# Swapping side chains in a minibinder for a GIY-YIG nuclease family protein

The target is a bacterial GIY-YIG nuclease family protein.

Target sequence: MNNQRKRELKEAYRTSRPPMGVLSFRCVPTGESFLLASRNIPGDTNGVTFKLNSDYHPNRHLLELWRRYGEENFQVEVLEELDYRDESDDPADYKEELEQLRDLCLERDESASLLWK

Starting binder: EDRGERLYRIFYRLYRRARRRGNRSLFRILYRLLKESPELQAYLRRNGRESAFDRAFEEFDREFRQ

The predicted pose of the binder on its target:
């Protein structure tokens, strides 16, 4: 197996186990934060941003703030990053942990609400 | 409703799951969040649970330092 093949396999492995955690979209001018439990932080960051830039998101308040202040006034943060326990773990196995961790983050921050309804 | 109690309900559910599944990353997060939450700490003291969690997390934390 050549070096290029080895790099390709390592990258495929990395993309099949994306970073997971609690993701926040914070409207800096108002201090309001919108949280989601993410099994794929880069994918969810891009997906939420794409929907908001397309003027389409089920969270009407978030969309209103996005339209009013613009993307440049939002800070995307990873509030907590959860590591996989084992190399064989599937991100789907962490759904409950991620949701409960998001709920804990919500309770700790009066300015936070759920990104997805 | 008591915010400390709400924090505890979520915290405890998550703690039990981390314990059952052996999730070191989640234990580390919970330990930090406990230290950063005065309302949760106050709730644990009122209900006589602080020392049990302190001991559990200190043992876990010692393992990670070495």
């Amino acid at each position: 197996m050549n070096n290029q093949r080895k790099r390709e396999l390592k990258e495929a492995y990395r993309t099949s186990r994306p970073p997971m955690g609690v993701l926040s979209f914070r409207c800096v001018p108002t201090g309001e934060s919108f949280l989601l439990a993410s099994r794929n932080i880069p994918g969810d960051t891009n997906g939420v941003t794409f929907k908001l830039n397309s003027d389409y998101h089920p969270n009407r308040h978030l969309l209103e703030l996005w339209r009013r202040y613009g993307e440049e006034n939002f800070q995307v943060e990873v509030l907590e990053e959860l590591d996989y326990r084992d190399e064989s773990d599937d991100p789907a196995d962490y759904k409950e942990e991620l949701e409960q961790l998001r709920d804990l983050c919500l309770e700790r921050d009066e300015s936070a609400s759920l990104l997805w309804k | 409703e008591d915010r400390g109690e709400r924090l505890y309900r979520i915290f405890y559910r998550l703690y039990r799951r981390a314990r059952r599944r052996g999730n070191r990353s989640l234990f580390r997060i919970l330990y930090r969040l406990l230290k950063e939450s005065p309302e949760l700490q106050a709730y644990l003291r009122r209900n006589g649970r602080e020392s049990a969690f302190d001991r559990a997390f200190e043992e876990f934390d010692r393992e990670f330092r070495q």

Nothing here has been measured: every structure and outcome is a computed prediction.

## Step 1: L33F

Problem: Is binding to the target diminished in the L33F variant?

Solution: No, predicted binding is about the same, and the starting binder remains the working design. On the binder's second helix, Phe33 rests against target Leu104 and Arg108, just as leucine does, so this patch seems to accept either hydrophobic side chain. Nearby, binder Glu36 loses its salt bridge to Arg108.

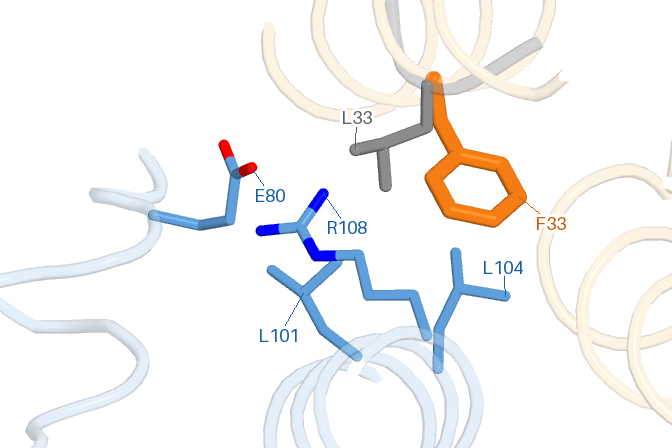
L33F with target Leu104 and Arg108; the old side chain is gray, the new one orange and target residues blue. Here and below, any dashes link polar atoms that lie close in one sampled model; the discussion ignores those that don't recur across predictions.

## Step 2: L7H+S25I+R28Y+I29N

Problem: What is your call on these swaps: keep, cut or indifferent?

Solution: Cut; predicted binding worsens sharply, and the binder cannot be placed reliably. In the working design, Ser25 hydrogen-bonds to the backbone of target Asp83, and Ile29 lies against target Glu80, Leu82 and Leu101. Removing that hydroxyl and making position 29 polar could both hurt, but neither is tested alone.

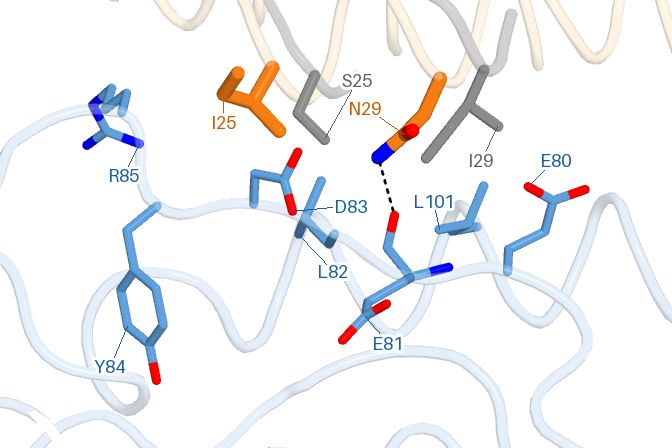
I29N and S25I with target Glu80, Leu82, Asp83 and Leu101.

## Step 3: R6H+R17Y+N23H+I29N

Problem: Does this set cost us anything in binding?

Solution: Yes, much of the predicted binding is lost, leaving no dependable model of the complex. The swaps remove binder Arg6 and Arg17, which form salt bridges with target Glu107 and Glu97 respectively, and again replace the hydrophobic Ile29. Any of these could contribute.

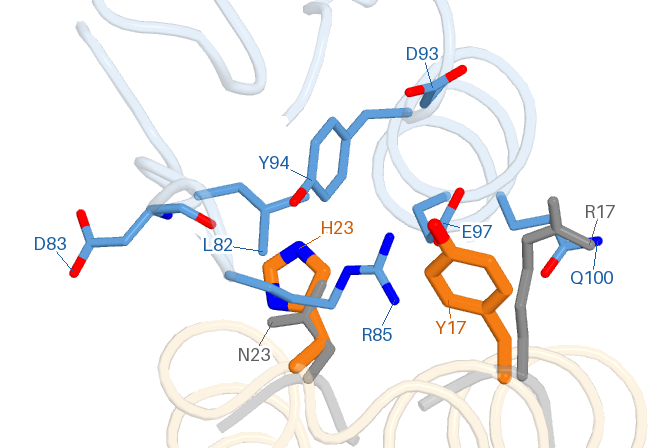
R17Y and N23H, overlaid on the working design, with target Arg85 and Glu97.

## Step 4: L7V

Problem: Is binding diminished by L7V?

Solution: No, it is essentially undiminished in the model, though without a gain Leu7 stays. Valine, on the binder's first helix, still leans on target Glu107, suggesting that a somewhat smaller hydrophobic group suffices.

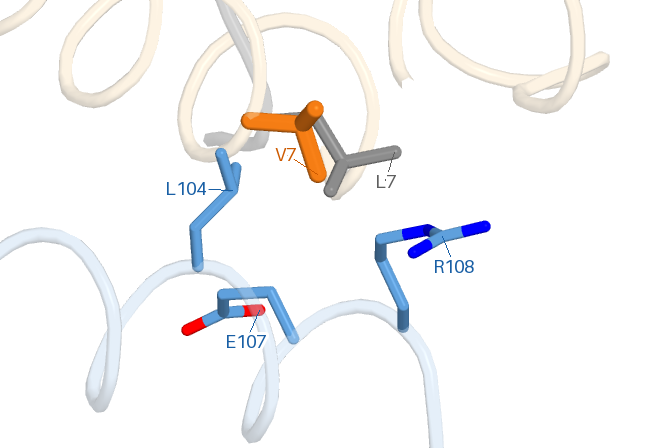
L7V with target Leu104, Glu107 and Arg108.

## Step 5: F11M+L14N+S25I+E36D

Problem: Keep, cut or indifferent for this combination?

Solution: Cut; computed binding is far worse and the binder's placement uncertain. Binder Leu14 normally nestles among target Glu97, Gln100 and Leu101, where a polar asparagine probably fits poorly. The binder also gives up Ser25's hydrogen-bonding hydroxyl, so the blame may be shared.

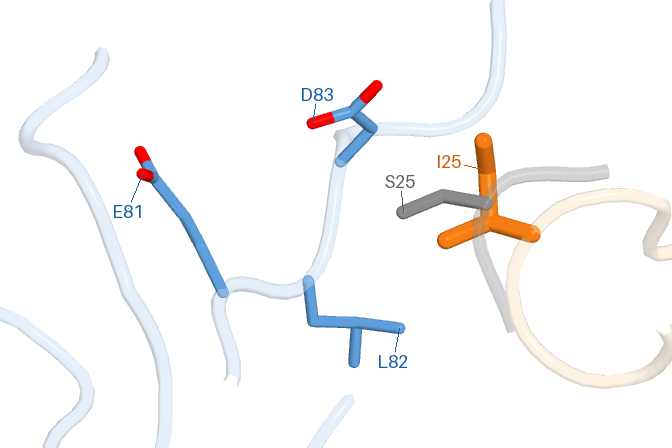
S25I with target Glu81, Leu82 and Asp83.

## Step 6: R13L+N23D+I29Q+E36P

Problem: Do these swaps cost any binding?

Solution: Yes, the predicted loss is large. Binder Gln29 makes new hydrogen bonds to target Glu80 and the backbone of Glu81. However, Pro36 drops the salt bridge to target Arg108 and may distort its helix, while binder Leu14 parts from target Leu101 and binder Arg17 loses its bridge to target Glu97. The added hydrogen bonds apparently cannot compensate.

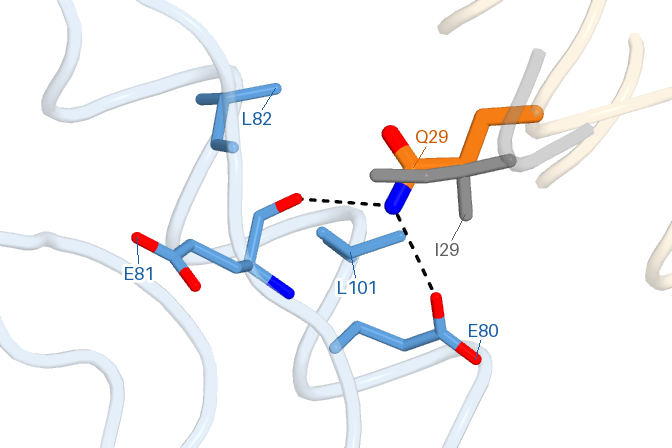
I29Q with target Glu80, Glu81, Leu82 and Leu101.

## Step 7: L7N

Problem: Is binding diminished in the L7N variant?

Solution: Yes, modelled binding is diminished. Binder Asn7 still meets target Glu107. Binder Arg3 loses a hydrogen bond to the backbone of target Arg108, but that also happens with the harmless valine. The contacts thus explain little; reduced hydrophobicity is a plausible cause.

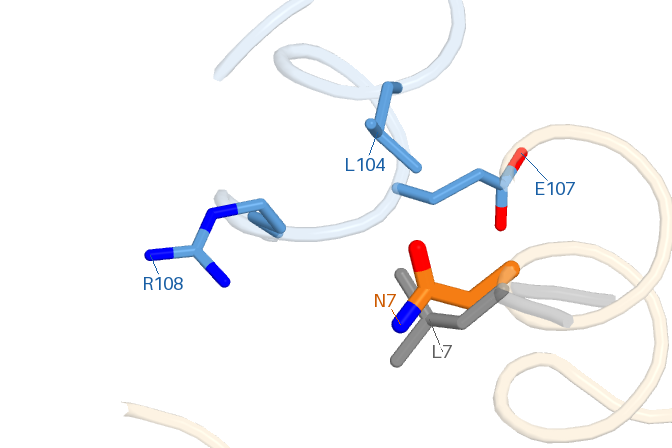
L7N with target Leu104, Glu107 and Arg108.

## Step 8: R6F+F11G+L33P

Problem: Would you keep this trio, cut it or be indifferent?

Solution: Cut; expected binding falls steeply, and no trustworthy bound arrangement emerges. Binder Phe6 cannot form a salt bridge with target Glu107, and glycine and proline may destabilize the two helices that face the target.

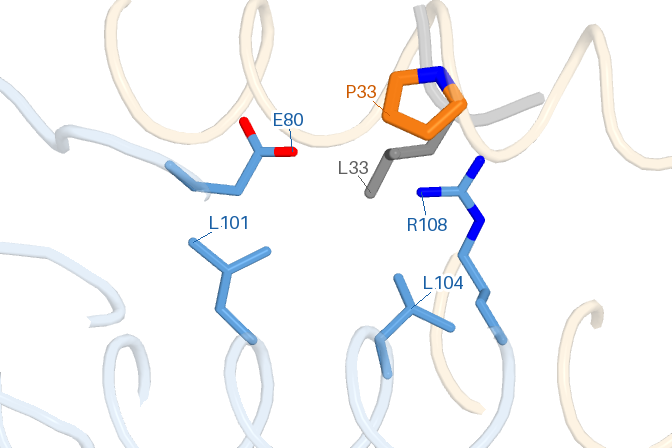
L33P, overlaid on the working design, with target Leu104 and Arg108.

## Step 9: E36Q

Problem: Does E36Q cost us anything?

Solution: No cost; predicted binding holds, and the working design is unchanged. The binder's neutral Gln36 only grazes target Arg108, so the salt bridge made by glutamate appears dispensable.

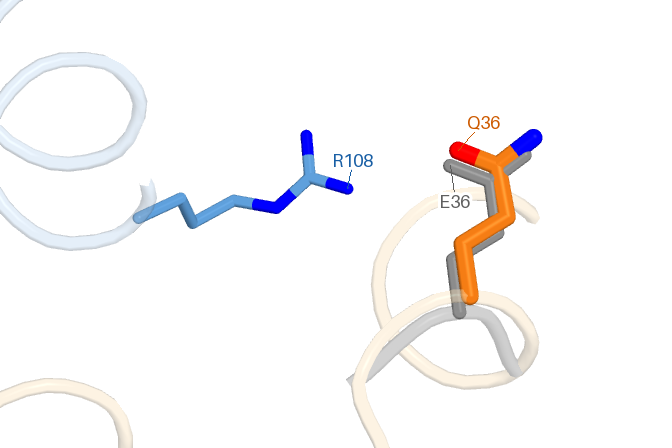
E36Q with target Arg108.

## Step 10: R3L

Problem: Is binding diminished with R3L?

Solution: No; it is predicted to be enhanced, and this becomes the working design. Binder Arg3 hydrogen-bonds to the target backbone at Glu107 and Arg108 and pairs with Glu110. Leucine trades all this for packing against Glu107, while binder Leu7 now reaches target Leu104. Nonpolar packing may be worth more here than polar links that compete with water.

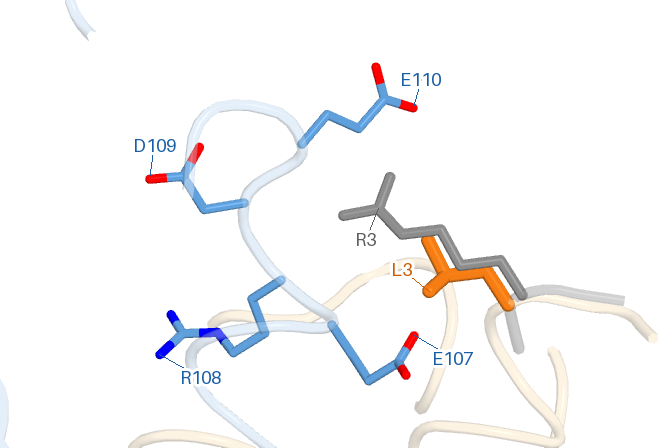
R3L with target Glu107, Arg108 and Glu110.

## Step 11: L3R+R19A+S37N+A52S

Problem: What is the call here: keep, cut or indifferent?

Solution: Cut; modelled binding worsens. Binder Arg3 recovers its bridge to target Glu110, but binder Leu7 and Glu36 lose their links to target Leu104 and Arg108 respectively. The other swapped residues make little or no contact, so undoing the previous step is the likeliest cause.

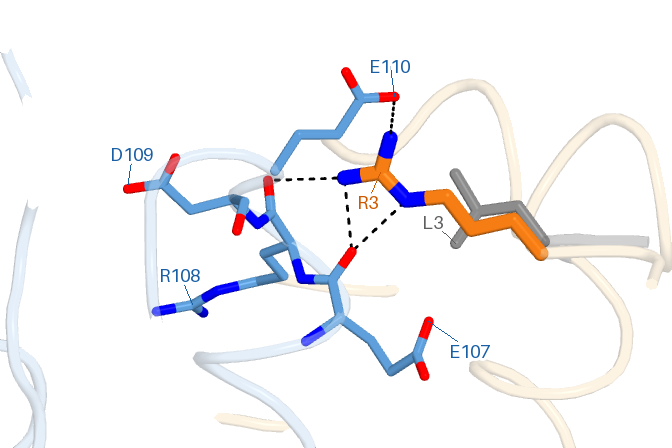
L3R with target Glu107, Arg108 and Glu110.

## Step 12: I10L

Problem: Is there a binding cost to I10L?

Solution: None to speak of; computed binding holds, and Ile10 stays. Binder Leu10 keeps contact with target Asp103 and Leu104 and exchanges Gln100 for Glu107, while binder Leu7 slips off Leu104. Either hydrophobic shape seems to serve.

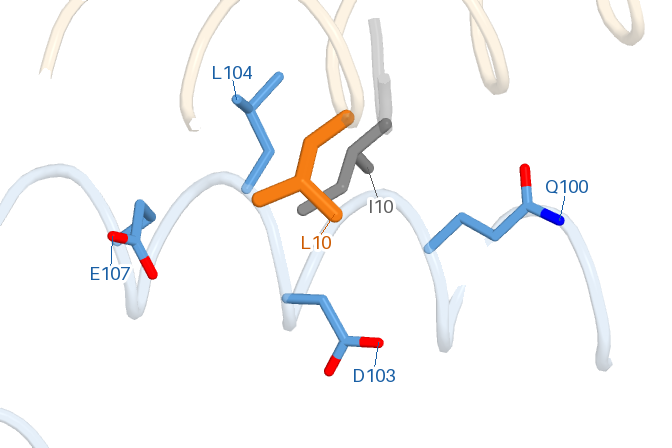
I10L with target Gln100, Asp103, Leu104 and Glu107.

## Step 13: D2S+R17M+L33F+S37E

Problem: Is binding diminished in this variant?

Solution: No; predicted binding is enhanced, and all four swaps enter the working design. Binder Met17 gives up a salt bridge but lies along target Glu96, Glu97 and Gln100, and binder Arg13 gains a hydrogen bond to Gln100. In a binder loop, Glu37 pairs with the positive target Arg108. Binder Ser2 makes no lasting contact and L33F alone was neutral, which points to Met17 or Glu37 without isolating either.

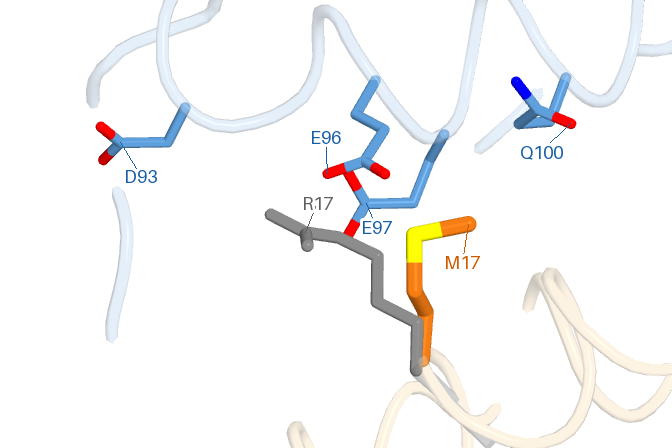
R17M with target Glu96, Glu97 and Gln100.

## Step 14: L7F+L14F+I29M

Problem: Keep, cut or indifferent for these hydrophobic swaps?

Solution: Cut; binding is predicted to be much worse, with no settled position for the binder. Two aromatic rings and a longer chain may crowd the target helix bearing Leu101 and Glu107. Hydrophobicity alone appears insufficient.

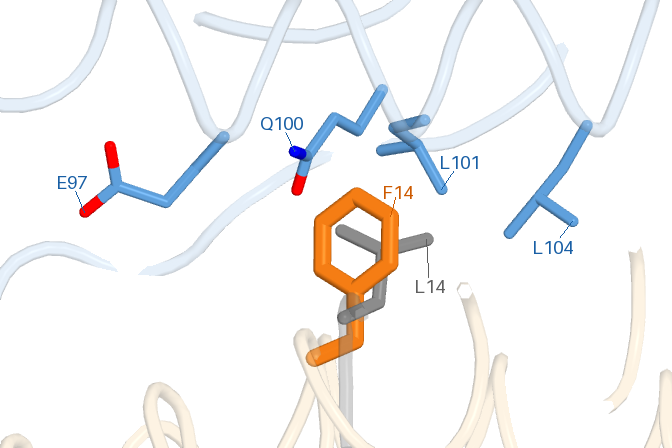
L14F with target Glu97, Gln100, Leu101 and Leu104.

## Step 15: L7A

Problem: Does L7A cost us binding?

Solution: Yes, a great deal in the prediction. Binder Leu7 presses on target Glu107, whereas alanine scarcely reaches it or Leu104. Since valine was tolerated earlier, this position probably needs a minimum of nonpolar bulk.

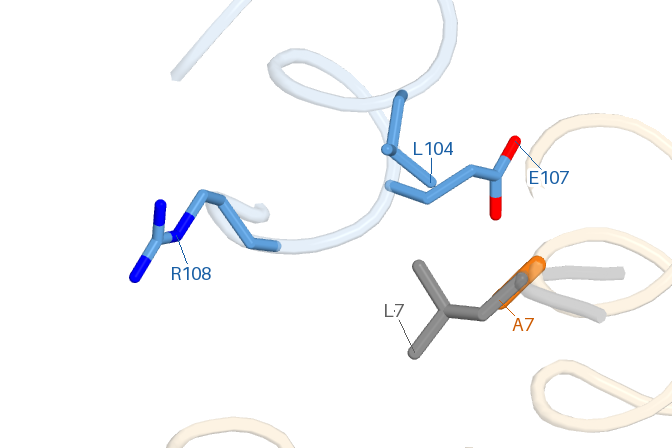
L7A with target Leu104, Glu107 and Arg108.

## Step 16: L7M+L34Y+L44I

Problem: Do these swaps diminish binding?

Solution: No; modelled binding is enhanced, and all three join the working design. The binder's flexible Met7 spans target Leu104 and Glu107, where the leucine it replaces meets only Glu107. Binder Tyr34 and Ile44 have no consistent target contact but might affect the fold, so methionine cannot take sole credit.

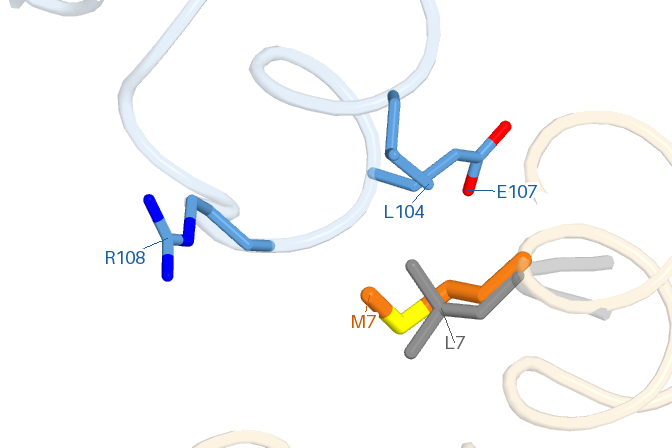
L7M with target Leu104, Glu107 and Arg108.

## Step 17: M7L+M17R+F33L+E37N

Problem: Your call on this set: keep, cut or indifferent?

Solution: Cut; expected binding worsens. Binder Leu7 falls short of target Leu104, and binder Asn37 only brushes target Arg108. Binder Arg17 restores the bridge to target Glu97 but leaves Gln100, which also loses its hydrogen bond from binder Arg13. Together, these losses seem to outweigh the restored bridge.

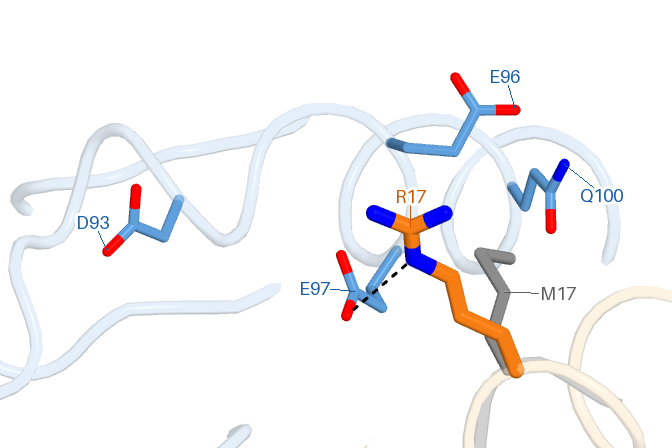
M17R with target Glu96, Glu97 and Gln100.

## Step 18: I10K+I29G+R32K

Problem: Does this combination cost anything in binding?

Solution: Yes, predicted binding drops heavily, and the complex cannot be modelled with confidence. Binder Lys10 would bring charge beside target Leu104, and Gly29 removes the side chain covering target Leu101. Both seem more disruptive than R32K, which preserves the positive charge facing target Glu80.

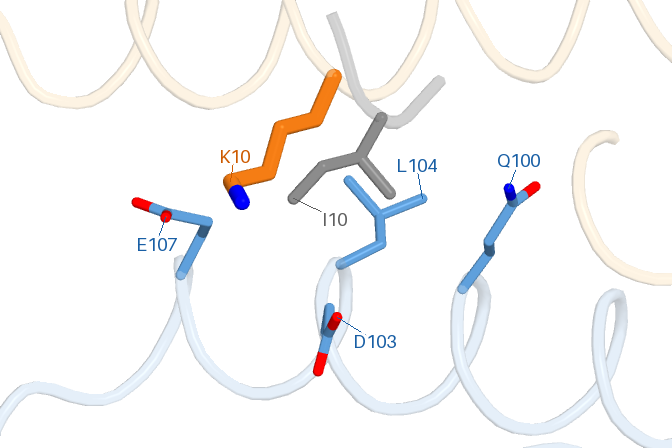
I10K with target Gln100, Asp103, Leu104 and Glu107.

## What this target wants from a binder

The best design comes from step 16 and carries D2S+R3L+L7M+R17M+L33F+L34Y+S37E+L44I. It is predicted to bind far better than the starting binder, with a confidently modelled interface.

Final binder: ESLGERMYRIFYRLYRMARRRGNRSLFRILYRFYKEEPELQAYIRRNGRESAFDRAFEEFDREFRQ

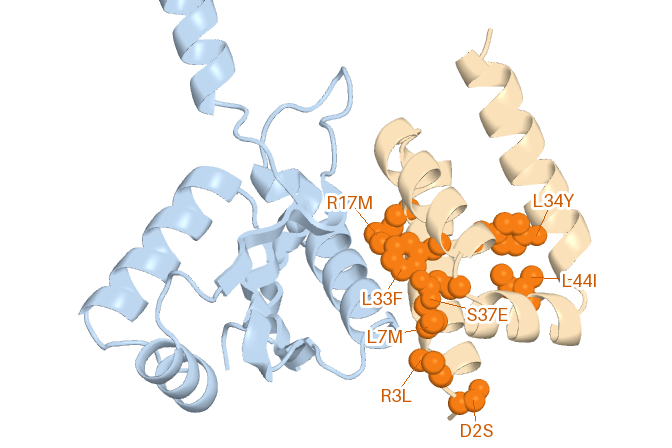
The final complex, with the target pale blue, the binder pale orange and side chains that differ from the start as orange spheres.

The predictions favor nonpolar packing along the target helix from Glu96 to Arg108. The binder supplies it through Leu3, Met7, Ile10, Leu14 and Met17 on its first helix, and Ile29 and Phe33 on its second. Single swaps give the firmest lessons: leucine beats arginine at position 3, position 7 prefers a medium-sized hydrophobic side chain, and leucine serves about equally well at 10 and 33.

Around this core, the favored design pairs binder Arg6, Arg21 and Arg32 with target Glu107, Glu97 and Glu80 respectively, and binder Glu36 and Glu37 with target Arg108. Binder Arg13 hydrogen-bonds to target Gln100, and binder Ser25 to the backbone of target Asp83.

The predictions disfavor alanine or asparagine at binder position 7. On the weaker evidence of combined swaps, they also argue against polar residues at 10, 14 or 29, aromatic rings at 7 and 14, and glycine or proline within the contacting helices.